Target sequence, an esterase family protein from Tetragenococcus halophilus: MHFEQRSFYSNQLEKEMPFNVYGHAGKAVLVFPSSGGSQNEYADFGMIASCSSFIEKGLLRFYTAASYDNESWLANNKSPHEMAEAHRCYENYIIQELIPLITYETNSPQVIATGCSMGGFHTLNFALKHPDIFTTAIALSGVYDIRFFTGDYYNDLAVYFNSPIDYLPSLKDPWFIDHYRQNTYITCVGQGDWELPHLLQTKNLQKILKLETYFSIRIPWYTKHLMHKINFNLLA

Starting binder, a nanobody (VHH) of 115 residues: EVQLVESGGGLVQTGDSLRLSCAASGSTENIQIMAWFRQAPGKQRELVARVESDGGTYYADFAKVRFTISRDTAKQTVYLQMSSLRPEDTAVYYCAVAKGFSLYWGQGTQVTVSS

Co-folded model of the target and the binder:
């Protein structure tokens, strides 16, 4: 399997940002890591191995990002507003710097987003805010209420616009709604007791986002047959 | 683009009422949120109240009892009725609207409550 450890200086984050590439051809997949995770996390949890048949056949090409969460949503010394402003810098890095690199290298204007837990949050939040770029999103055991990270944010609008549970019910702009109807949004969650917060947030999202979804997966996330099923649907 | 015109600010006495208005013009279709914020000297800007496109409202704790937000969708205008004003309510009040994920701000209107 083709594998590269890469980095470049981000003007938006004012630092060197690493990422990994797995594969040589096919649809671009951008992976967001879980809480404070590195660009190595997705492979370390066996997710790249679970997709190896698609990667080696040149059907999928994975780009695994580094996080900025410790400076943003996990920064205990910041107010919710300051967390959202730090996240805006990360969003600018992803959208203005990393995505153009990916779309140039893959010769495709559109990208699949995926990730687990915090990565599931980023996956859905980025895909809903940028539905012309991320036309497919696969969020595994995500969180979709920003209060999971900030607690009460006192309705700060910068924070509000990073909370899918909060912004989706009132979003009526037909440009976004028409994209959502064309795009594919997949949410997956386990139903064990330890996943209860993620299950509840996934169920709340289902009440709000009237989209095609694959539900009630009782299987722990990171299983190879779940990823095989998801990848088959994306290629069909 | 959305342009916002605020009105109704001024100098009032403790216990007075005041009604702020904010008219949105330009590309006003599908406005998701209309809101009032305030900023007192030396403090951060804070939400007072918002009204969403589905009619849902939210109020900051200090505003729940004394302030009422309302929206005239036909005029694309948001109002803030303020009652029982206190010196602590002295601030610049800003109208804000959200369309999609874009946030637009008015220039602000000064409200001063004398004791």
């Amino acid at each position: 399997m083709h594998f590269e450890q890469r980095s470049f200086y981000s003007n938006q984050l004012e630092k060197e940002m690493p990422f990994n590439v797995y594969g040589h051809a096919g649809k671009a997949v951008l992976v967001f890591p879980s809480s404070g995770g590195s660009q190595n996390e997705y492979a370390d949890f066996g997710m790249i191995a679970s997709c190896s048949s698609f990667i080696e056949k040149g059907l999928l090409r994975f780009y695994t990002a580094a996080s900025y969460d410790n400076e943003s949503w996990l920064a205990n010394n910041k107010s919710p507003h300051e967390m959202a402003e730090a996240h805006r810098c990360y969003e600018n890095y992803i959208i203005q710097e990393l995505i153009p690199l990916i779309t140039y290298e893959t010769n495709s204007p559109q990208v699949i987003a995926t990730g687990c837990s915090m990565g599931g949050f980023h996956t859905l939040n980025f895909a809903l805010k940028h539905p012309d770029i991320f036309t497919t999103a696969i969020a595994l055991s995500g969180v979709y209420d920003i209060r999971f990270f900030t607690g009460d944010y006192y309705n700060d609008l910068a924070v509000y616009f990073n909370s899918p549970i909060d912004y989706l019910p009132s979003l009526k702009d037909p440009w976004f709604i028409d994209h959502y109807r064309q795009n594919t949004y997949i949410t997956c969650v386990g139903q064990g007791d330890w996943e209860l917060p993620h299950l509840l947030q996934t169920k709340n999202l289902q009440k709000i986002l009237k989209l095609e979804t694959y539900f009630s997966i009782r299987i722990p996330w990171y299983t190879k047959h779940l990823m095989h099923k998801i990848n088959f649907n994306l290629l069909a | 683009e959305v342009q916002l015109v605020e009105s109704g600010g001024g100098l009032v006495q403790t216990g007075d009422s005041l009604r702020l208005s904010c008219a949105a013009s330009g590309s006003t279709e599908n406005i998701q949120i209309m809101a009032w914020f305030r900023q007192a000297p030396g403090k951060q800007r804070e939400l007072v109240a918002r009204v969403e496109s589905d009619g849902g409202t939210y109020y900051a704790d200090f505003a729940k009892v004394r302030f009422t937000i309302s929206r005239d969708t036909a005029k694309q205008t948001v109002y803030l009725q303020m009652s029982s004003l206190r010196p602590e309510d002295t601030a610049v009040y800003y109208c804000a609207v959200a369309k999609g994920f874009s946030l637009y701000w008015g220039q602000g209107t000064q409200v001063t409550v004398s004791s």

The site is largely helical. Target L157, Y160, F161, Y167, L171 and F176 supply hydrophobic surface, while target N155, S170, K172 and D173 supply polar groups. Numbering is sequential along each chain and follows no antibody scheme. Every structure and every shift in binding here is computed from predicted interfaces, and none is measured. Each variant is built on and compared with the template, meaning the best design so far.

Variant 1. For Y58T+G100V, the model expects binding to fall sharply. In the template, binder Y58 in CDR2 rests on target N155, and binder G100 in CDR3 just grazes target F161, L171, D173 and F176. The variant has no reliable pose. Valine may crowd the space beside the glycine, but the two changes cannot be separated here.

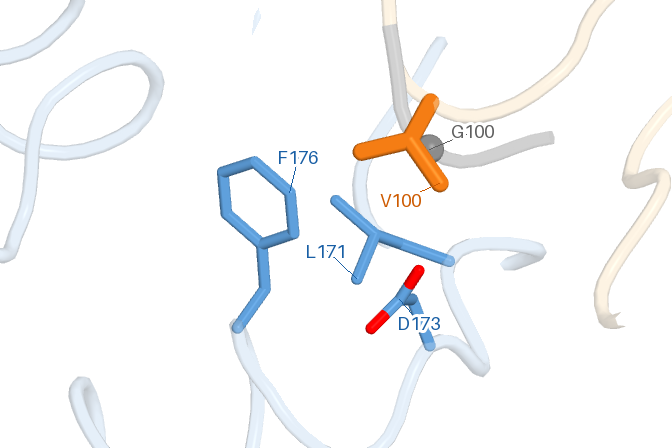
G100V beside target L171, D173 and F176, with the old side chain gray, the new one orange and target residues blue. Here and below, any dashes link polar atoms that lie close in one sampled model; the text follows the consensus of the predictions, so the two can differ.

Variant 2. S53Y+G100Q is flagged as down in predicted affinity. Binder S53 in CDR2 trades its hydrogen bond to the target S170 backbone for tyrosine packing against target K172. Binder Q100 reaches target F176 and binder I33 gains target F161, but binder F101 loses target L171. The added packing apparently fails to repay the losses.

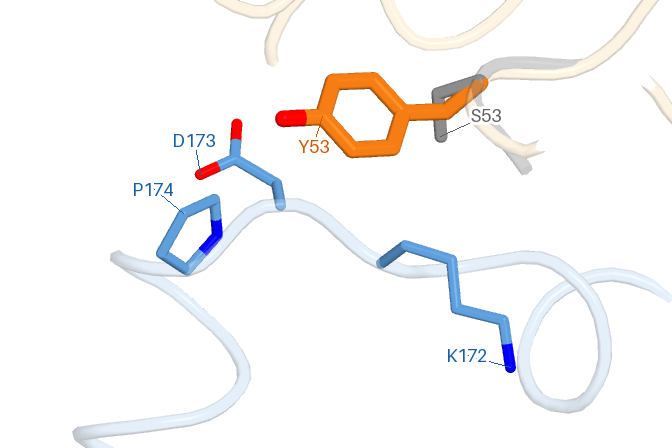
S53Y with target K172, D173 and P174, the template overlaid on the variant's pose.

Variant 3. Y58F+A98R, compared with the template, produces much looser predicted binding. The model cannot place the binder with confidence. Position 58 loses only a hydroxyl, whereas binder A98 in CDR3, which sits against target F161, becomes long and charged. Arginine on that hydrophobic surface is the likelier cause, though it is not tested alone.

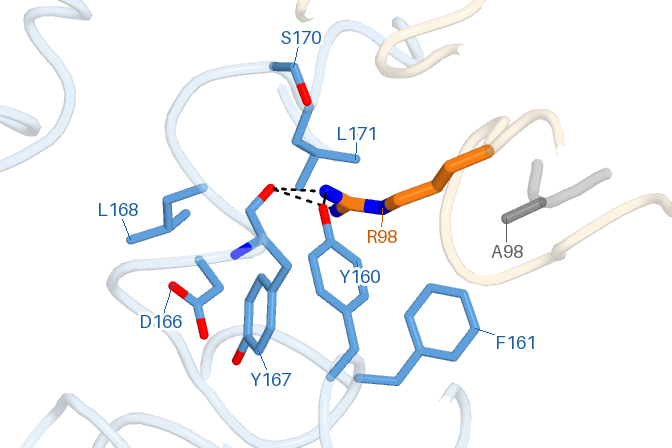
A98R among target Y160, F161, Y167 and L171.

Variant 4. The computed binding verdict on G100H+F101I is much worse, with no dependable pose. Binder F101 in CDR3 normally nestles among target K129, F161, Y167, L171 and F176. Isoleucine probably cannot cover that surface as a flat ring does, and histidine adds bulk next door.

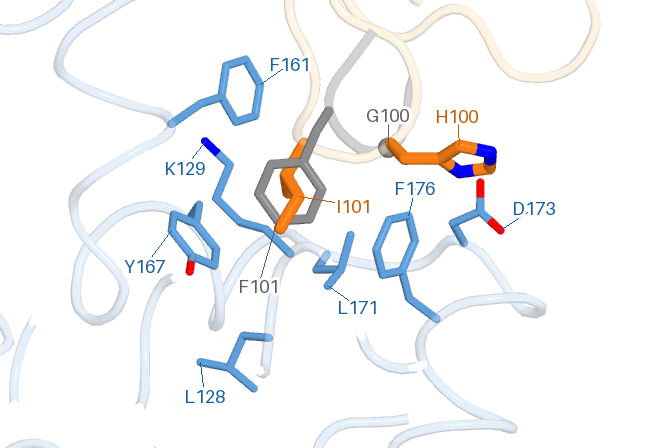
G100H and F101I with target K129, F161, Y167, L171 and F176.

Variant 5. With N30L+F101I, predicted recognition of the target is far poorer than in the template. Binder N30 in CDR1 lies along target K172, D173 and P174 before the change, and the new contacts are too uncertain to read. A second failure involving F101I casts suspicion on the loss of the ring, without clearing leucine.

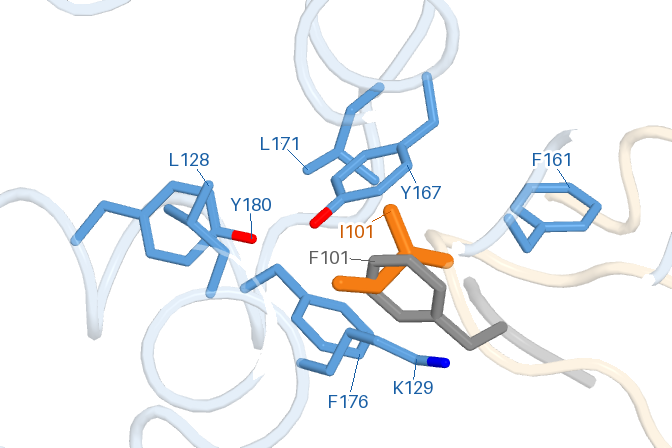
F101I surrounded by target K129, F161, Y167, L171 and F176.

Variant 6. According to the prediction, G100I makes the binder much worse at holding the target. This change alone is enough to leave no credible pose. Glycine probably lets CDR3 pass close to target L171 and F176, or permits a backbone turn that larger residues resist.

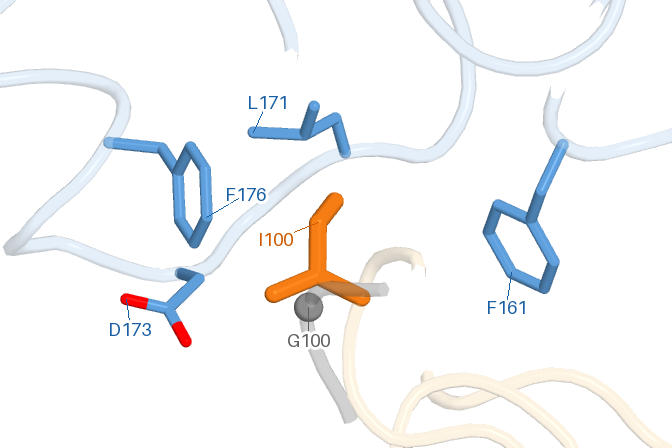
G100I next to target F161, L171, D173 and F176.

Variant 7. For I33W+Y58Q, the model expects binding to hold about level, and the template stays. Binder I33 in CDR1 contacts target Y160; tryptophan keeps that contact, adds a hydrogen bond to it and reaches target L157. Binder Q32 and F101 pick up target K172 and L128, respectively. Against this, binder Q58 only brushes target N155, binder R50 loses its hydrogen bond and packing there, and binder Q32 loses its bond to the target Y167 backbone. Gains and losses seem to cancel.

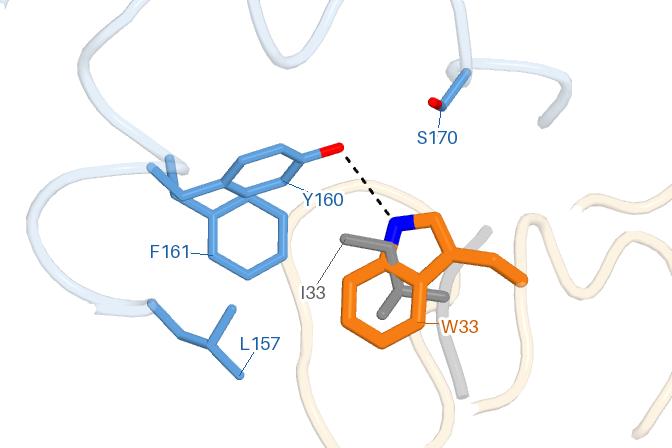
I33W with target L157, Y160, F161 and S170.

Variant 8. Q32V+S53Y is flagged as far down in predicted affinity, and its placement is uncertain. In the template, binder Q32 and S53 hydrogen-bond to the backbone of target Y167 and S170, respectively. Valine has no polar group to offer and tyrosine is much longer than serine, so both anchors may be lost together.

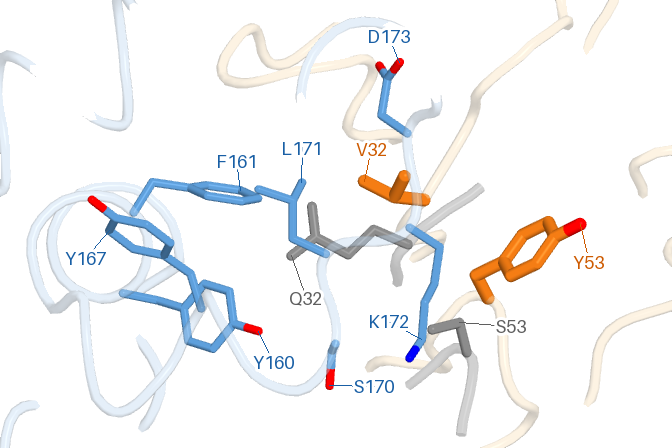
Q32V and S53Y near target Y167, S170, L171 and K172.

Variant 9. E52M+A98V produces predicted binding roughly equivalent to the template's and is not kept. Binder E52 in CDR2 hydrogen-bonds to target S170, whereas methionine only skims it and target Y160. Binder V98 retains target F161 and adds L157, so a small hydrophobic side chain seems to fit. Elsewhere, binder Q32 loses its bond to target Y167, and binder L47 and R50 stop packing against target N155.

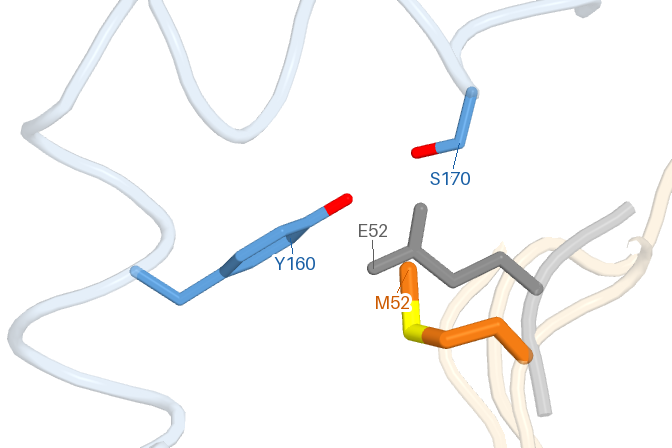
E52M beside target Y160 and S170.

Variant 10. For A98L+L103F, the verdict is greatly worsened binding in the model. Binder A98 and L103, both in CDR3, lie against target F161 and L157, respectively. Enlarging both may overfill this part of the interface, though there is no trustworthy pose to confirm it.

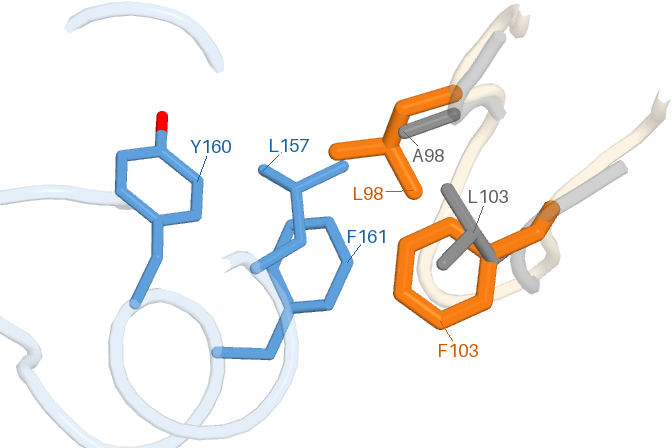
A98L and L103F facing target L157, Y160 and F161.

Variant 11. With I33M+G100L, modelled recognition falls far below the template's. No convincing pose shows whether methionine keeps the contact of binder I33 with target Y160. Given the result for G100I alone, replacing the glycine is the more plausible problem.

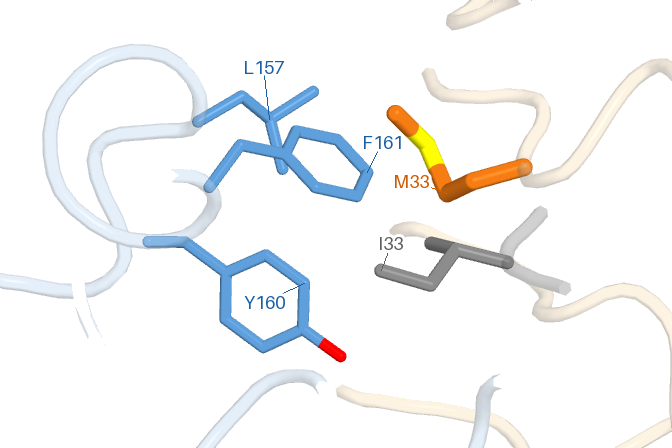
I33M near target L157, Y160 and F161.

Variant 12. According to the prediction, L103D makes the binder better at holding the target, and this variant becomes the template. Leucine leans on target L157, while aspartate contacts target F161. Binder Q32 switches its hydrogen bond from the target Y167 backbone to target Y160, binder N30 loses target P174, and binder R50 loses target Y160. The aspartate shows no salt bridge or hydrogen bond to the target, so its own contacts do not explain the gain. A smaller side chain may let the binder settle differently.

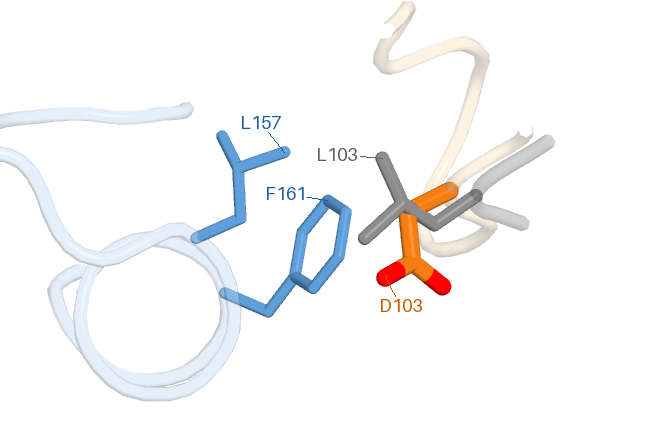
L103D with target L157 and F161.

Variant 13. For N30K, the model expects binding to drop steeply and finds no reliable pose. Binder N30 touches target K172 and D173 in the template. Lysine could in principle pair with that aspartate, but repulsion from target K172 or the cost of burying a charge may dominate.

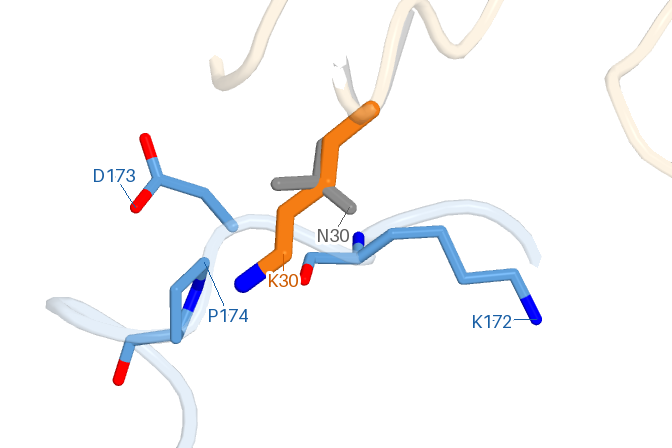
N30K by target K172, D173 and P174, the variant overlaid on the template's pose.

Variant 14. N30Y+S53N is flagged as far up in predicted affinity, and both changes join L103D in the template. Binder Y30 keeps target K172 and D173 and regains P174, a natural partner because aromatic rings stack well on proline. Binder S53 has only glancing contact with target S170 and K172 by this stage; the longer asparagine packs against S170 and hydrogen-bonds to its backbone. Either change, or both, could account for the gain.

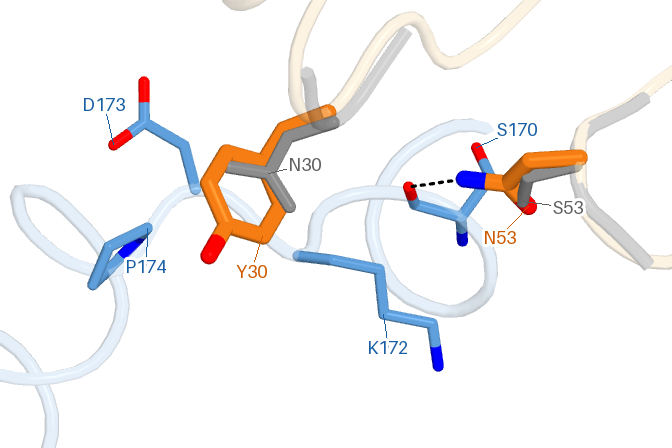
N30Y and N53's change from serine, S53N, along target S170, K172, D173 and P174.

Variant 15. E52L+Y58V, set against the template, produces tighter predicted binding, and both changes are carried forward. Before and after, binder position 52 scarcely meets target S170 and binder position 58 scarcely meets target N155. The contacts leave this improvement unexplained.

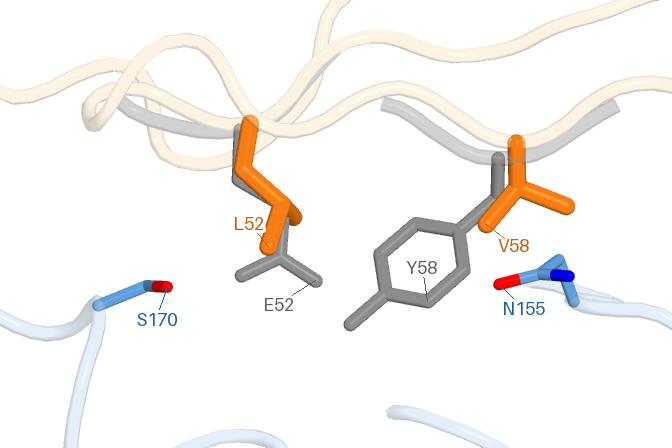
E52L and Y58V with target S170 and N155.

Variant 16. The computed binding verdict on A98P+F101I is far worse. Binder A98 and F101 share target F161 in the template, but the variant docks differently. Binder P98 meets target F148, binder I101 lies among target F45, M47, C116, I219 and P220, and they make backbone hydrogen bonds to target S35 and S141, respectively. The move suggests that the altered CDR3 no longer suits the original patch.

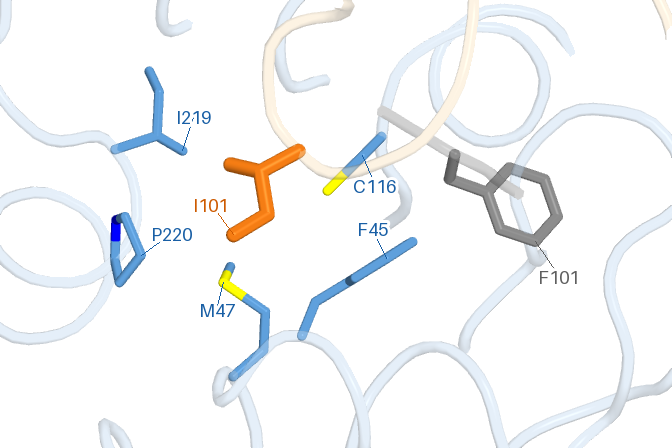
F101I with target F45, M47, C116, I219 and P220, the template overlaid on the variant's pose.

Variant 17. With Y30E+G100V, predicted recognition is much poorer than in the template, and the binder cannot be placed reliably. Glutamate replaces the ring lying on target K172, D173 and P174 and may repel D173. Valine adds bulk where binder G100 skims target F161, L171 and F176. Both are plausible liabilities.

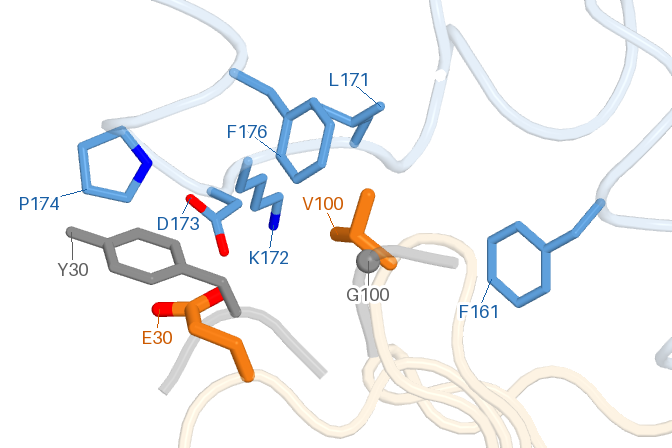
Y30E and G100V near target L171, K172, D173, P174 and F176.

The best design overall is variant 15, carrying N30Y+E52L+S53N+Y58V+L103D. It is predicted to bind far better than the start, and its modelled interface is confident.

Final sequence: EVQLVESGGGLVQTGDSLRLSCAASGSTEYIQIMAWFRQAPGKQRELVARVLNDGGTVYADFAKVRFTISRDTAKQTVYLQMSSLRPEDTAVYYCAVAKGFSDYWGQGTQVTVSS

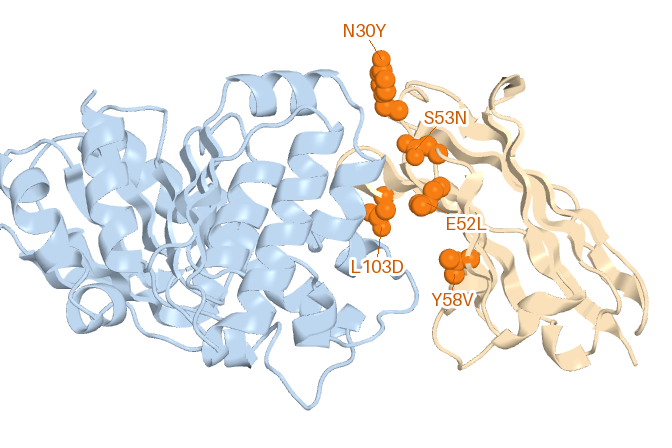
The whole final complex, with the target pale blue, the binder pale orange and side chains that differ from the start as orange spheres.

Against this target, the predictions favor a CDR3 with aromatic F101 set among target K129, F161, Y167, L171 and F176, supported by compact neighbors: glycine at 100, alanine or perhaps valine at 98, and aspartate over leucine at 103. Binder I33 and framework F37 add hydrophobic cover on target L157, with I33 also on target Y160.

Around that core, they favor binder Y30 against target K172 to P174, together with binder N53 bonded to the target S170 backbone. Binder Q32 and R50 provide polar side chains that hydrogen-bond to target Y160 and N155, respectively, and binder L47 also rests on N155. Binder L52 and V58 are favored as a pair despite making little contact.

The clearest things to avoid, each tested alone, are isoleucine at binder position 100 and lysine at 30. Every other replacement of G100 that is tried also comes with weaker predicted binding, as do F101I, S53Y, Q32V and arginine, leucine or proline at 98, although that evidence comes only from paired changes.